# Nanobody design against ribonuclease VapC

The target is ribonuclease VapC from Balneolaceae: MKLLLDTNIVIYFLNGDKRLLSLLDGMEVHLSFITELELLSYPDISDQERVGIEAFLKDSMIHNISREIKEKTIELRKAHKLKLPDCIIAATAILENISLFSADKAFNRVEELSFIDFEV

The starting nanobody, numbered sequentially along its chain like the target: QVQLVESGGGLVQPGGSLRLSCAASGFIFSLMAFGWYRQAPGKQRELVARFLSDGSTEYADSVKGRFTISGDNAKNTVYLQMNSLKPEDTAVYYCNARPRSLSSSSRGPAYWGQGTQVTVSS

Backbone model:
């Protein structure tokens, strides 16, 4: 079963949240490239922290930018009060027909998005 | 399981100093944005100082120049150095942590400590 995660869910998972460890076991994890960029670009990240992040990313399906994602992102940005990275993540989930897993209830407003709410 | 534990509170005279510590266990420290908040009796909890997602710092106007937030990744600890303390700084001080994300940023839930009391009195 496939899930697309936002960056916050990945961070909760990497911090060892027991519910996420159980839930994501055996799942095919999908990510936007924007999540990869965020996780790898923290300026004070240690080598040990980077190794763990890179291992997680290597086991994930990462979706790069495309013309179709750009066009959908623009549409979502115009239609909703979402930050640009959130629009990219939602656009990716919509176009790939994968449910977005997030704790941010703002995604509920995107009607064409299959959204799964994580209660932390 | 992740946990935040504050320490270093106490009774201090006006003009004095205290250093608060927040021990963060179980976190990938660099992926978290930490902050200090305080709650005085009968008031709402308010921001004191925090790290933003880009690593920069934000302070309440009432503490600028007197308080400094800092972190030690090696010890997984966040500090609040409090100088030139005033009676109005009297409060329970709380540490919190939330993911450092530009998407969905500060809207996700935060982890909170149990707090440490700071009392500034003559």
């Amino acid at each position: 079963m496939k899930l697309l995660l936002d960056t916050n869910i990945v961070i909760y998972f990497l911090n060892g949240d027991k519910r996420l460890l159980s839930l994501l076991d055996g799942m095919e994890v999908h990510l936007s490239f924007i999540t990869e960029l965020e996780l790898l670009s923290y300026p004070d990240i240690s080598d040990q922290e980077r190794v763990g992040i890179e291992a997680f990313l290597k086991d994930s399906m990462i979706h790069n930018i495309s013309r179709e994602i750009k066009e959908k992102t623009i549409e979502l940005r115009k239609a909703h009060k979402l930050k640009l990275p959130d629009c990219i993540i939602a656009a990716t989930a919509i176009l790939e027909n994968i449910s977005l897993f997030s704790a941010d209830k703002a995604f509920n407003r995107v009607e064409e998005l299959s959204f799964i709410d994580f209660e932390v | 399981q992740v946990q935040l534990v504050e320490s270093g509170g106490g009774l201090v005279q006006p003009g004095g100093s205290l250093r608060l510590s927040c021990a963060a266990s179980g976190f990938i420290f660099s992926l978290m944005a930490f902050g200090w908040y305080r709650q005085a009796p009968g008031k709402q909890r308010e921001l004191v100082a925090r790290f933003l997602s880009d690593g920069s710092t934000e302070y309440a106007d009432s503490v600028k120049g007197r308080f400094t937030i800092s972190g030690d990744n090696a010890k997984n600890t966040v500090y609040l150095q409090m100088n030139s303390l005033k009676p109005e700084d009297t409060a329970v001080y709380y540490c919190n942590a939330r993911p450092r994300s530009l998407s969905s940023s500060s809207r996700g839930p935060a982890y909170w400590g149990q707090g440490t009391q700071v009392t500034v009195s003559s």

All structures and effects described here come from computation, and none from experiment.

## CDR1 and the surface around Y42

The first step is S30->F in the binder's CDR1. The serine hydrogen-bonds to the target's E49 and the backbone of D44, and touches I45. The modelled interaction stays about the same. F30 lies against the target's Y42, I45, E49 and I53, while the binder's L31 loses I53. New nonpolar contact seems merely to offset the lost hydrogen bonds, and the mutation is not kept.

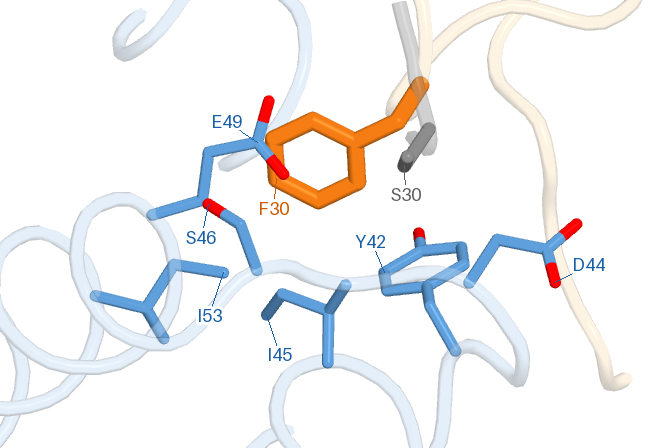
S30->F near the target's Y42, I45, E49 and I53, with the old side chain in gray, the new one in orange and target residues in blue. Dashes in these pictures mark polar contacts in a single prediction; a bond that most other predictions lack is treated as absent in the text.

G26->P replaces a CDR1 glycine that only grazes the target's N15. There is no real change in the modelled interaction, so glycine stays. The proline makes no lasting contact. The binder's F27 and M32 now reach N15, and its Y111 hydrogen-bonds to D17, apparently to little effect.

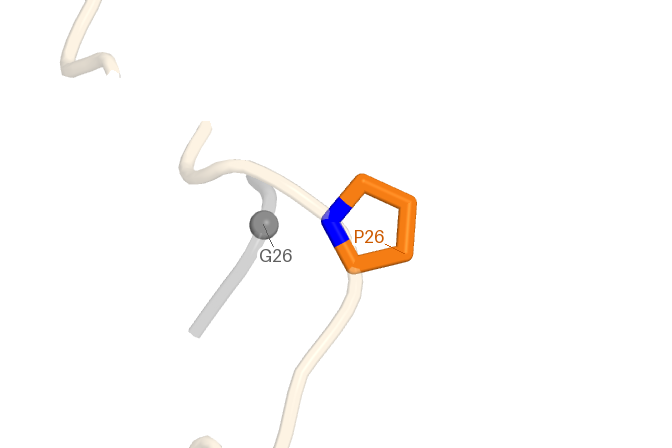
G26->P, with no target residue close enough to be drawn.

L31->R alters a CDR1 leucine nestled among the target's I11, Y42 and I53. The modelled interaction gets far weaker, and leucine is retained. The complex cannot be placed reliably, so the arginine's contacts are unknown. Burying a long, charged side chain in this hydrophobic patch is probably costly.

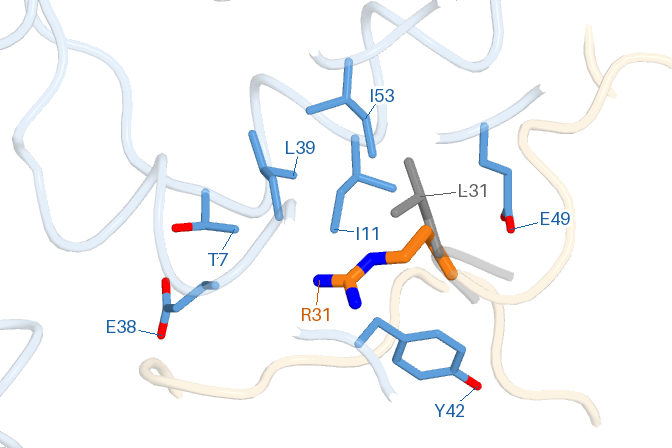
L31->R among target residues including I11, Y42 and I53.

In CDR3, R100->P removes an arginine that rests on the target's Y42, hydrogen-bonds to it through the backbone and forms a salt bridge with D44. The result is a much weaker modelled interaction, and the mutation is dropped. No dependable structure emerges. Proline gives up the long side chain and restricts the backbone, either of which could upset the hold on Y42.

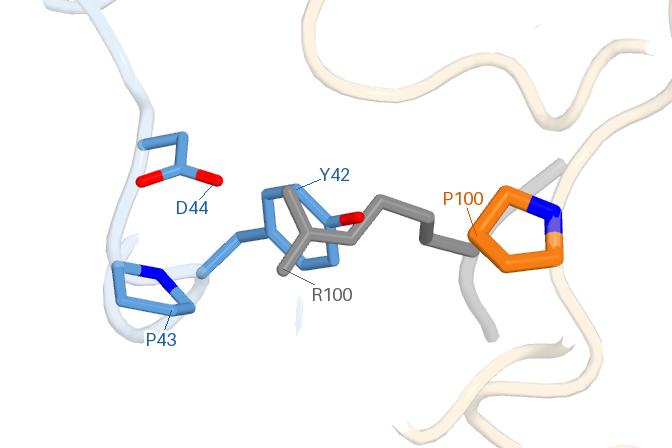
R100->P beside the target's Y42, P43 and D44.

## The patch around Y12 and N15

I28->R changes a CDR1 residue that touches the target's L14 and E49 and makes a backbone hydrogen bond to N15. This weakens the modelled interaction, so isoleucine remains. R28 keeps only the backbone bond and forms no salt bridge with E49. The binder's S30 and S101 also lose contacts, although M32 and Y111 gain some. The position appears to need nonpolar contact with L14.

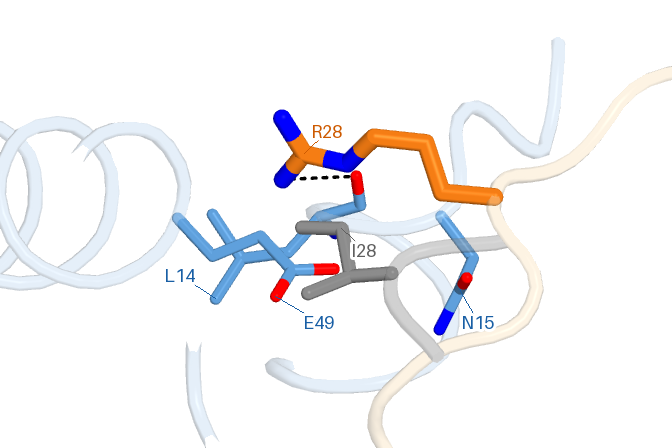
I28->R next to the target's L14, N15 and E49.

The next step, M32->L, concerns a CDR1 methionine in faint contact with the target's I11 and N15. The modelled interaction is essentially unchanged, and the step is not adopted. L32 settles against N15, and the binder's F27 gains contacts with N15 and G16. This peripheral site seems to accept either hydrophobic side chain.

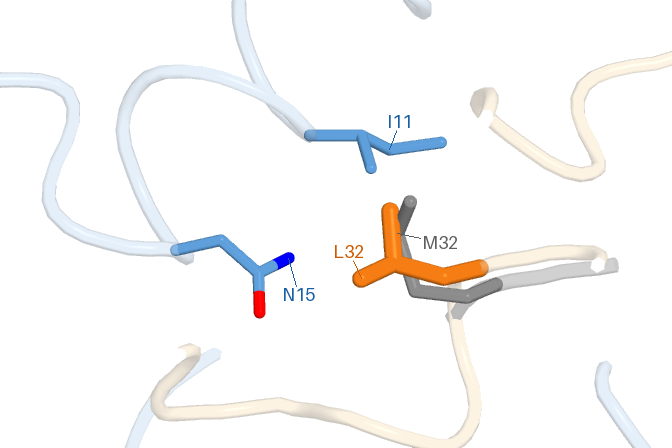
M32->L near the target's I11 and N15.

Y111->S shrinks a CDR3 tyrosine that lies against the target's Y12. The modelled interaction gets weaker, and the tyrosine stays. Serine has no consistent contact with the target, which suggests that the meeting of the two aromatic rings is useful.

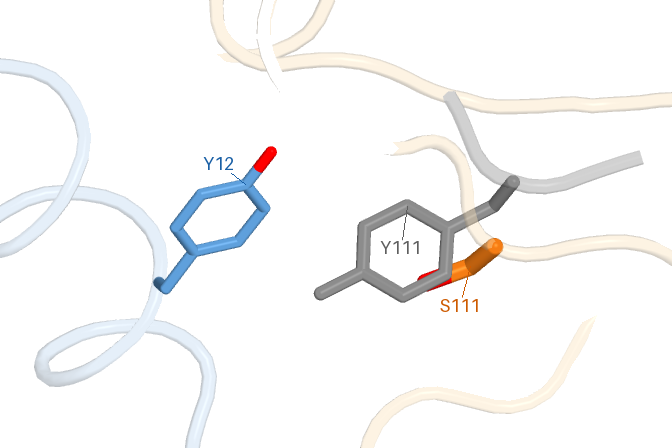
Y111->S beside the target's Y12.

L31->W returns to the binder leucine between the target's I11, Y42 and I53. Compared with the best design so far, still the starting one, the modelled interaction is far weaker, and the mutation is discarded. The prediction yields no trustworthy arrangement. Tryptophan is hydrophobic but bulky, so together with the arginine result it points to a pocket with little room beyond a leucine.

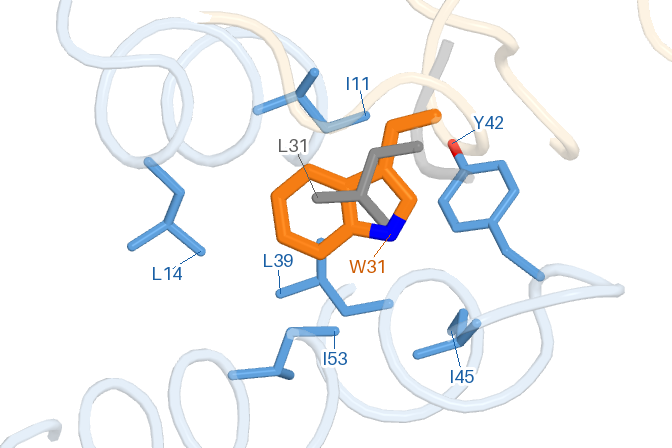
L31->W amid target residues including I11, L39, Y42 and I53.

## CDR3 near N8 and D104

R107->K swaps one positive side chain for another at a CDR3 position with no regular target contact. The modelled interaction gets stronger, and this becomes the best design so far. K107 just brushes the target's A103 and D104, while the binder's R100 loses its salt bridge to D44. A lysine near the acidic D104 may be favorable, but such light contacts do not explain the gain well.

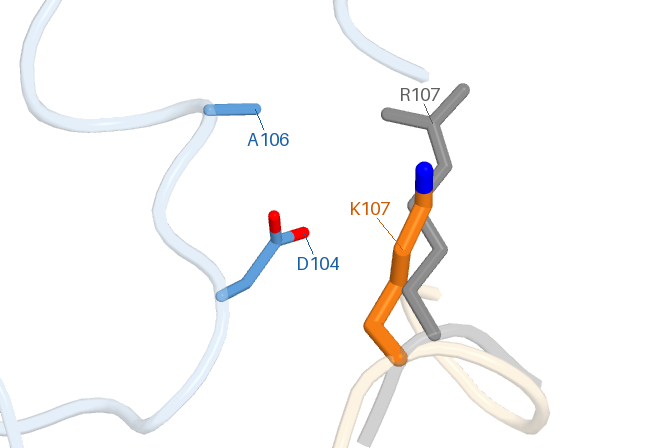
R107->K near the target's D104 and A106.

On that new background, S101->H replaces a CDR3 serine that touches the target's T7 and hydrogen-bonds to N8. A weaker modelled interaction follows, so serine is kept. Histidine still meets T7 but loses the N8 bond, and the binder's L102 loses its backbone bond to E38. New backbone bonds from the binder's Q1 and V2 to the target's N15 and G16 do not compensate. The ring is probably too large for this spot.

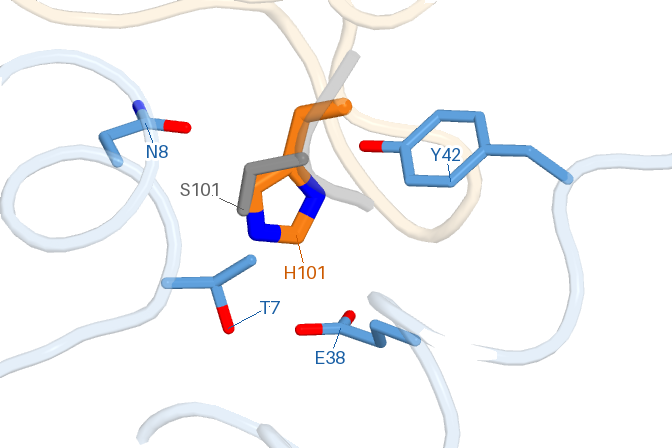
S101->H among the target's T7, N8, E38 and Y42.

P99->K changes the CDR3 proline that sits against the target's N8, I11 and Y12. The modelled interaction weakens sharply, and the proline is retained. With no credible complex to inspect, the reason is uncertain. Lysine brings a charge to a largely nonpolar surface and removes a ring that may hold the loop in shape.

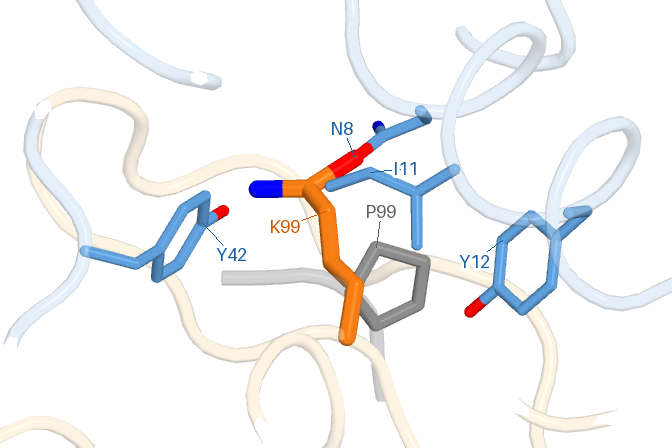
P99->K facing the target's N8, I11, Y12 and Y42.

## The CDR1 edge at L14 and N15

I28->P revisits the binder isoleucine that contacts the target's L14 and E49 and bonds to N15 through its backbone. Here the modelled interaction gets weaker, and the mutation is set aside. P28 touches all three residues, but the hydrogen bond is gone. Proline has no backbone NH to donate, which likely accounts for the loss.

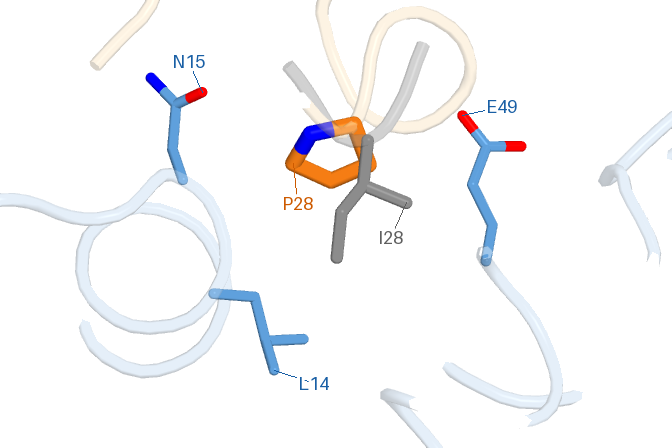
I28->P beside the target's L14, N15 and E49.

One residue earlier, F27->P replaces a phenylalanine that only skims the target's N15. The modelled interaction comes out weaker, so phenylalanine stays. P27 makes fuller contact with N15, and the binder's Q1 gains a backbone bond to the target's G16. These contacts do not explain the decline; the phenylalanine may help shape CDR1.

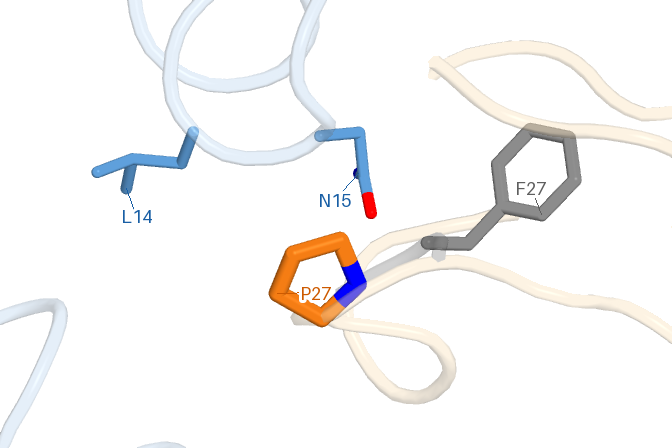
F27->P near the target's L14 and N15, with the old binder laid onto the new pose.

## Contacts with E38 and E49

S103->D puts an acidic residue in CDR3 where serine, in the best design so far, touches only the target's P85. The step strengthens the modelled interaction and is carried forward alongside K107. D103 lies against the target's E38 and makes a backbone hydrogen bond to it, despite their like charges. The binder's L102 gains contact with S41 and Y42, and the salt bridge from its R100 to D44 returns. Better seating of the loop may outweigh the repulsion.

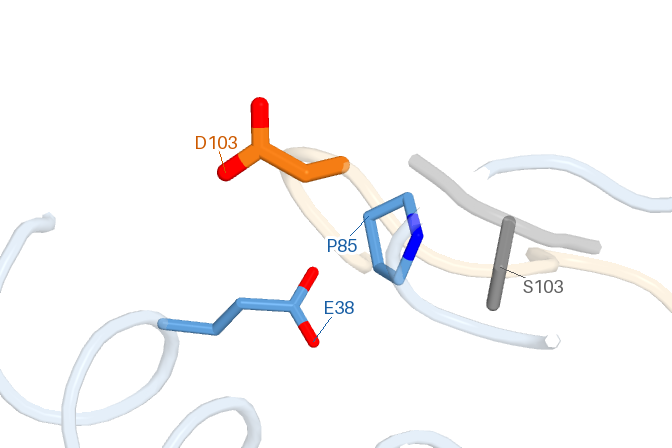
S103->D near the target's E38 and P85, with the old binder laid onto the new pose.

I28->F enlarges the CDR1 side chain that meets the target's L14 and E49, at the position whose backbone bonds to N15. The modelled interaction gets stronger, making this the best design so far. F28 keeps all those contacts and also reaches the target's G52 and I53. It seems to succeed by extending the nonpolar contact that arginine lost while preserving the hydrogen bond that proline lost.

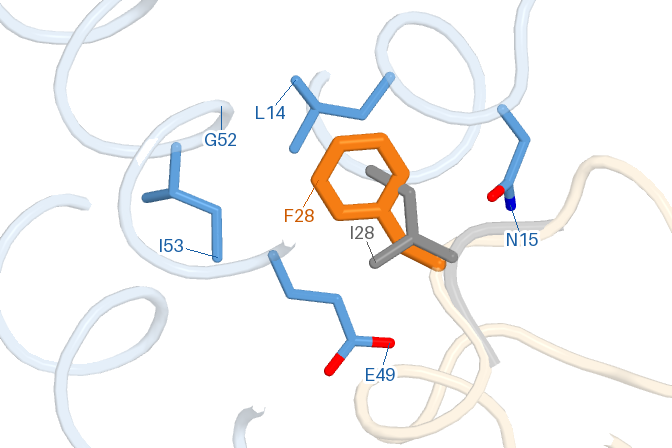
I28->F among the target's L14, N15, E49, G52 and I53.

S30->I replaces the binder serine that hydrogen-bonds to the target's E49 and the backbone of D44. With this mutation the modelled interaction is weaker, and serine remains. I30 touches the target's Y42, D44, I45 and E49, and the binder's L31 gains L14. However, the serine's bonds disappear, as do the binder's F29 backbone bond to E49 and S105 contact with D104. Isoleucine apparently repays the lost bonds less well than phenylalanine did on the earlier background.

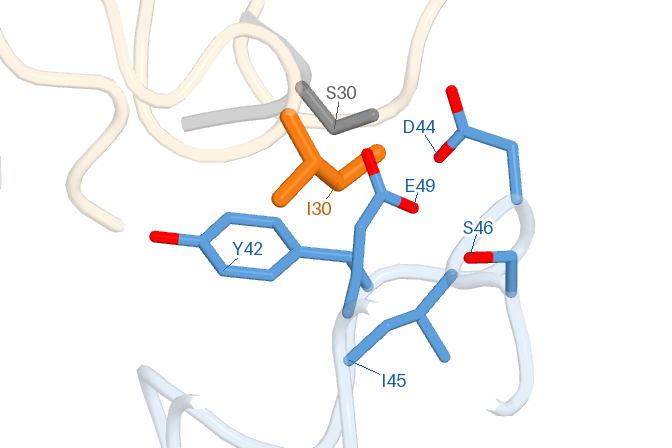
S30->I near the target's Y42, D44, I45 and E49.

## CDR3 against Y12

P109->M changes a CDR3 proline that rests against the target's Y12 and makes a backbone hydrogen bond to it. The modelled interaction becomes far weaker, and the mutation is rejected. M109 keeps the bond, but its side chain meets the target's V120 instead of Y12. Along the loop, the binder's L102 loses S41, and S104 and K107 lose backbone bonds to E38 and N8. The rigid proline probably organizes much of CDR3.

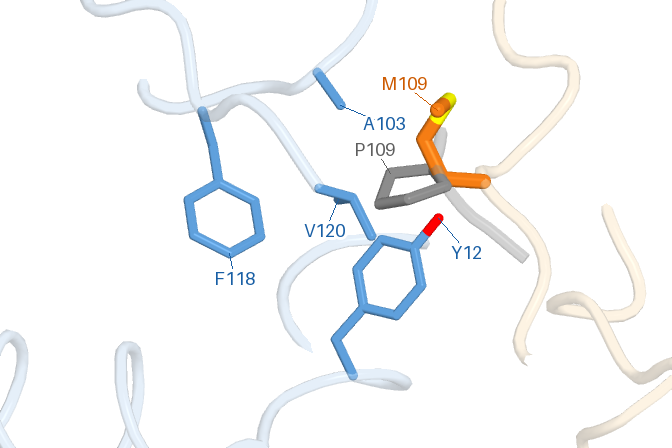
P109->M near the target's Y12, F118 and V120.

Y111->L puts an aliphatic side chain in place of the binder tyrosine lying on the target's Y12. This makes the modelled interaction much weaker, so tyrosine is kept. L111 leaves Y12 and only grazes the target's V120. The binder's L102 loses S41, and its S105 loses backbone bonds to N8 and D86. Since serine also weakened the prediction, an aromatic ring seems to matter more here than hydrophobicity alone.

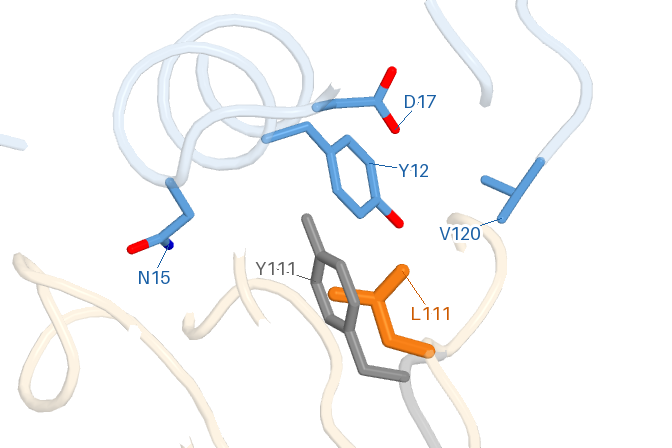
Y111->L near the target's Y12, N15, D17 and V120.

## What the target wants from a binder

The best design overall carries R107->K, S103->D and I28->F. Its modelled interaction is far stronger than that of the starting nanobody, and its interface is predicted with confidence.

Its sequence is: QVQLVESGGGLVQPGGSLRLSCAASGFFFSLMAFGWYRQAPGKQRELVARFLSDGSTEYADSVKGRFTISGDNAKNTVYLQMNSLKPEDTAVYYCNARPRSLDSSSKGPAYWGQGTQVTVSS

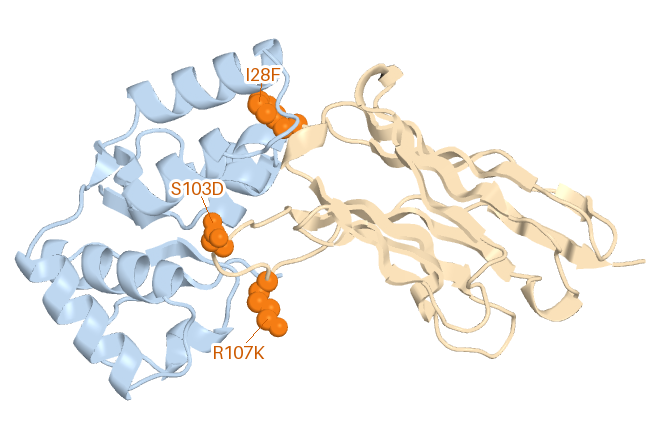
The whole final complex, with the target in pale blue, the binder in pale orange and the side chains that differ from the start as orange spheres.

In CDR1, the predictions favor a large hydrophobic residue at binder position 28, covering the target's L14, G52 and I53 while leaving the backbone free to bond to N15. Position 31 suits a leucine-sized nonpolar side chain between I11, Y42 and I53. Serine at 30 supplies hydrogen bonds to D44 and E49, and neither hydrophobic replacement improves on it.

In CDR3, they favor P99, P109 and an aromatic residue at 111 around the target's Y12, with R100 against Y42 and a small hydrogen-bonding residue at 101 for N8. Aspartate at 103 and lysine at 107 are preferred, though for less clear reasons. This stretch holds the target's N8, E38 and D86 largely through backbone bonds, so loop shape probably matters more than charge pairing. The salt bridge from R100 to the target's D44 comes and goes, and is absent from the final model.

The predictions argue against long, positively charged side chains at binder positions 28, 31 and 99, extra bulk at 31 and 101, and new prolines at 27, 28 and 100. They also disfavor giving up the existing CDR3 prolines or the ring at 111.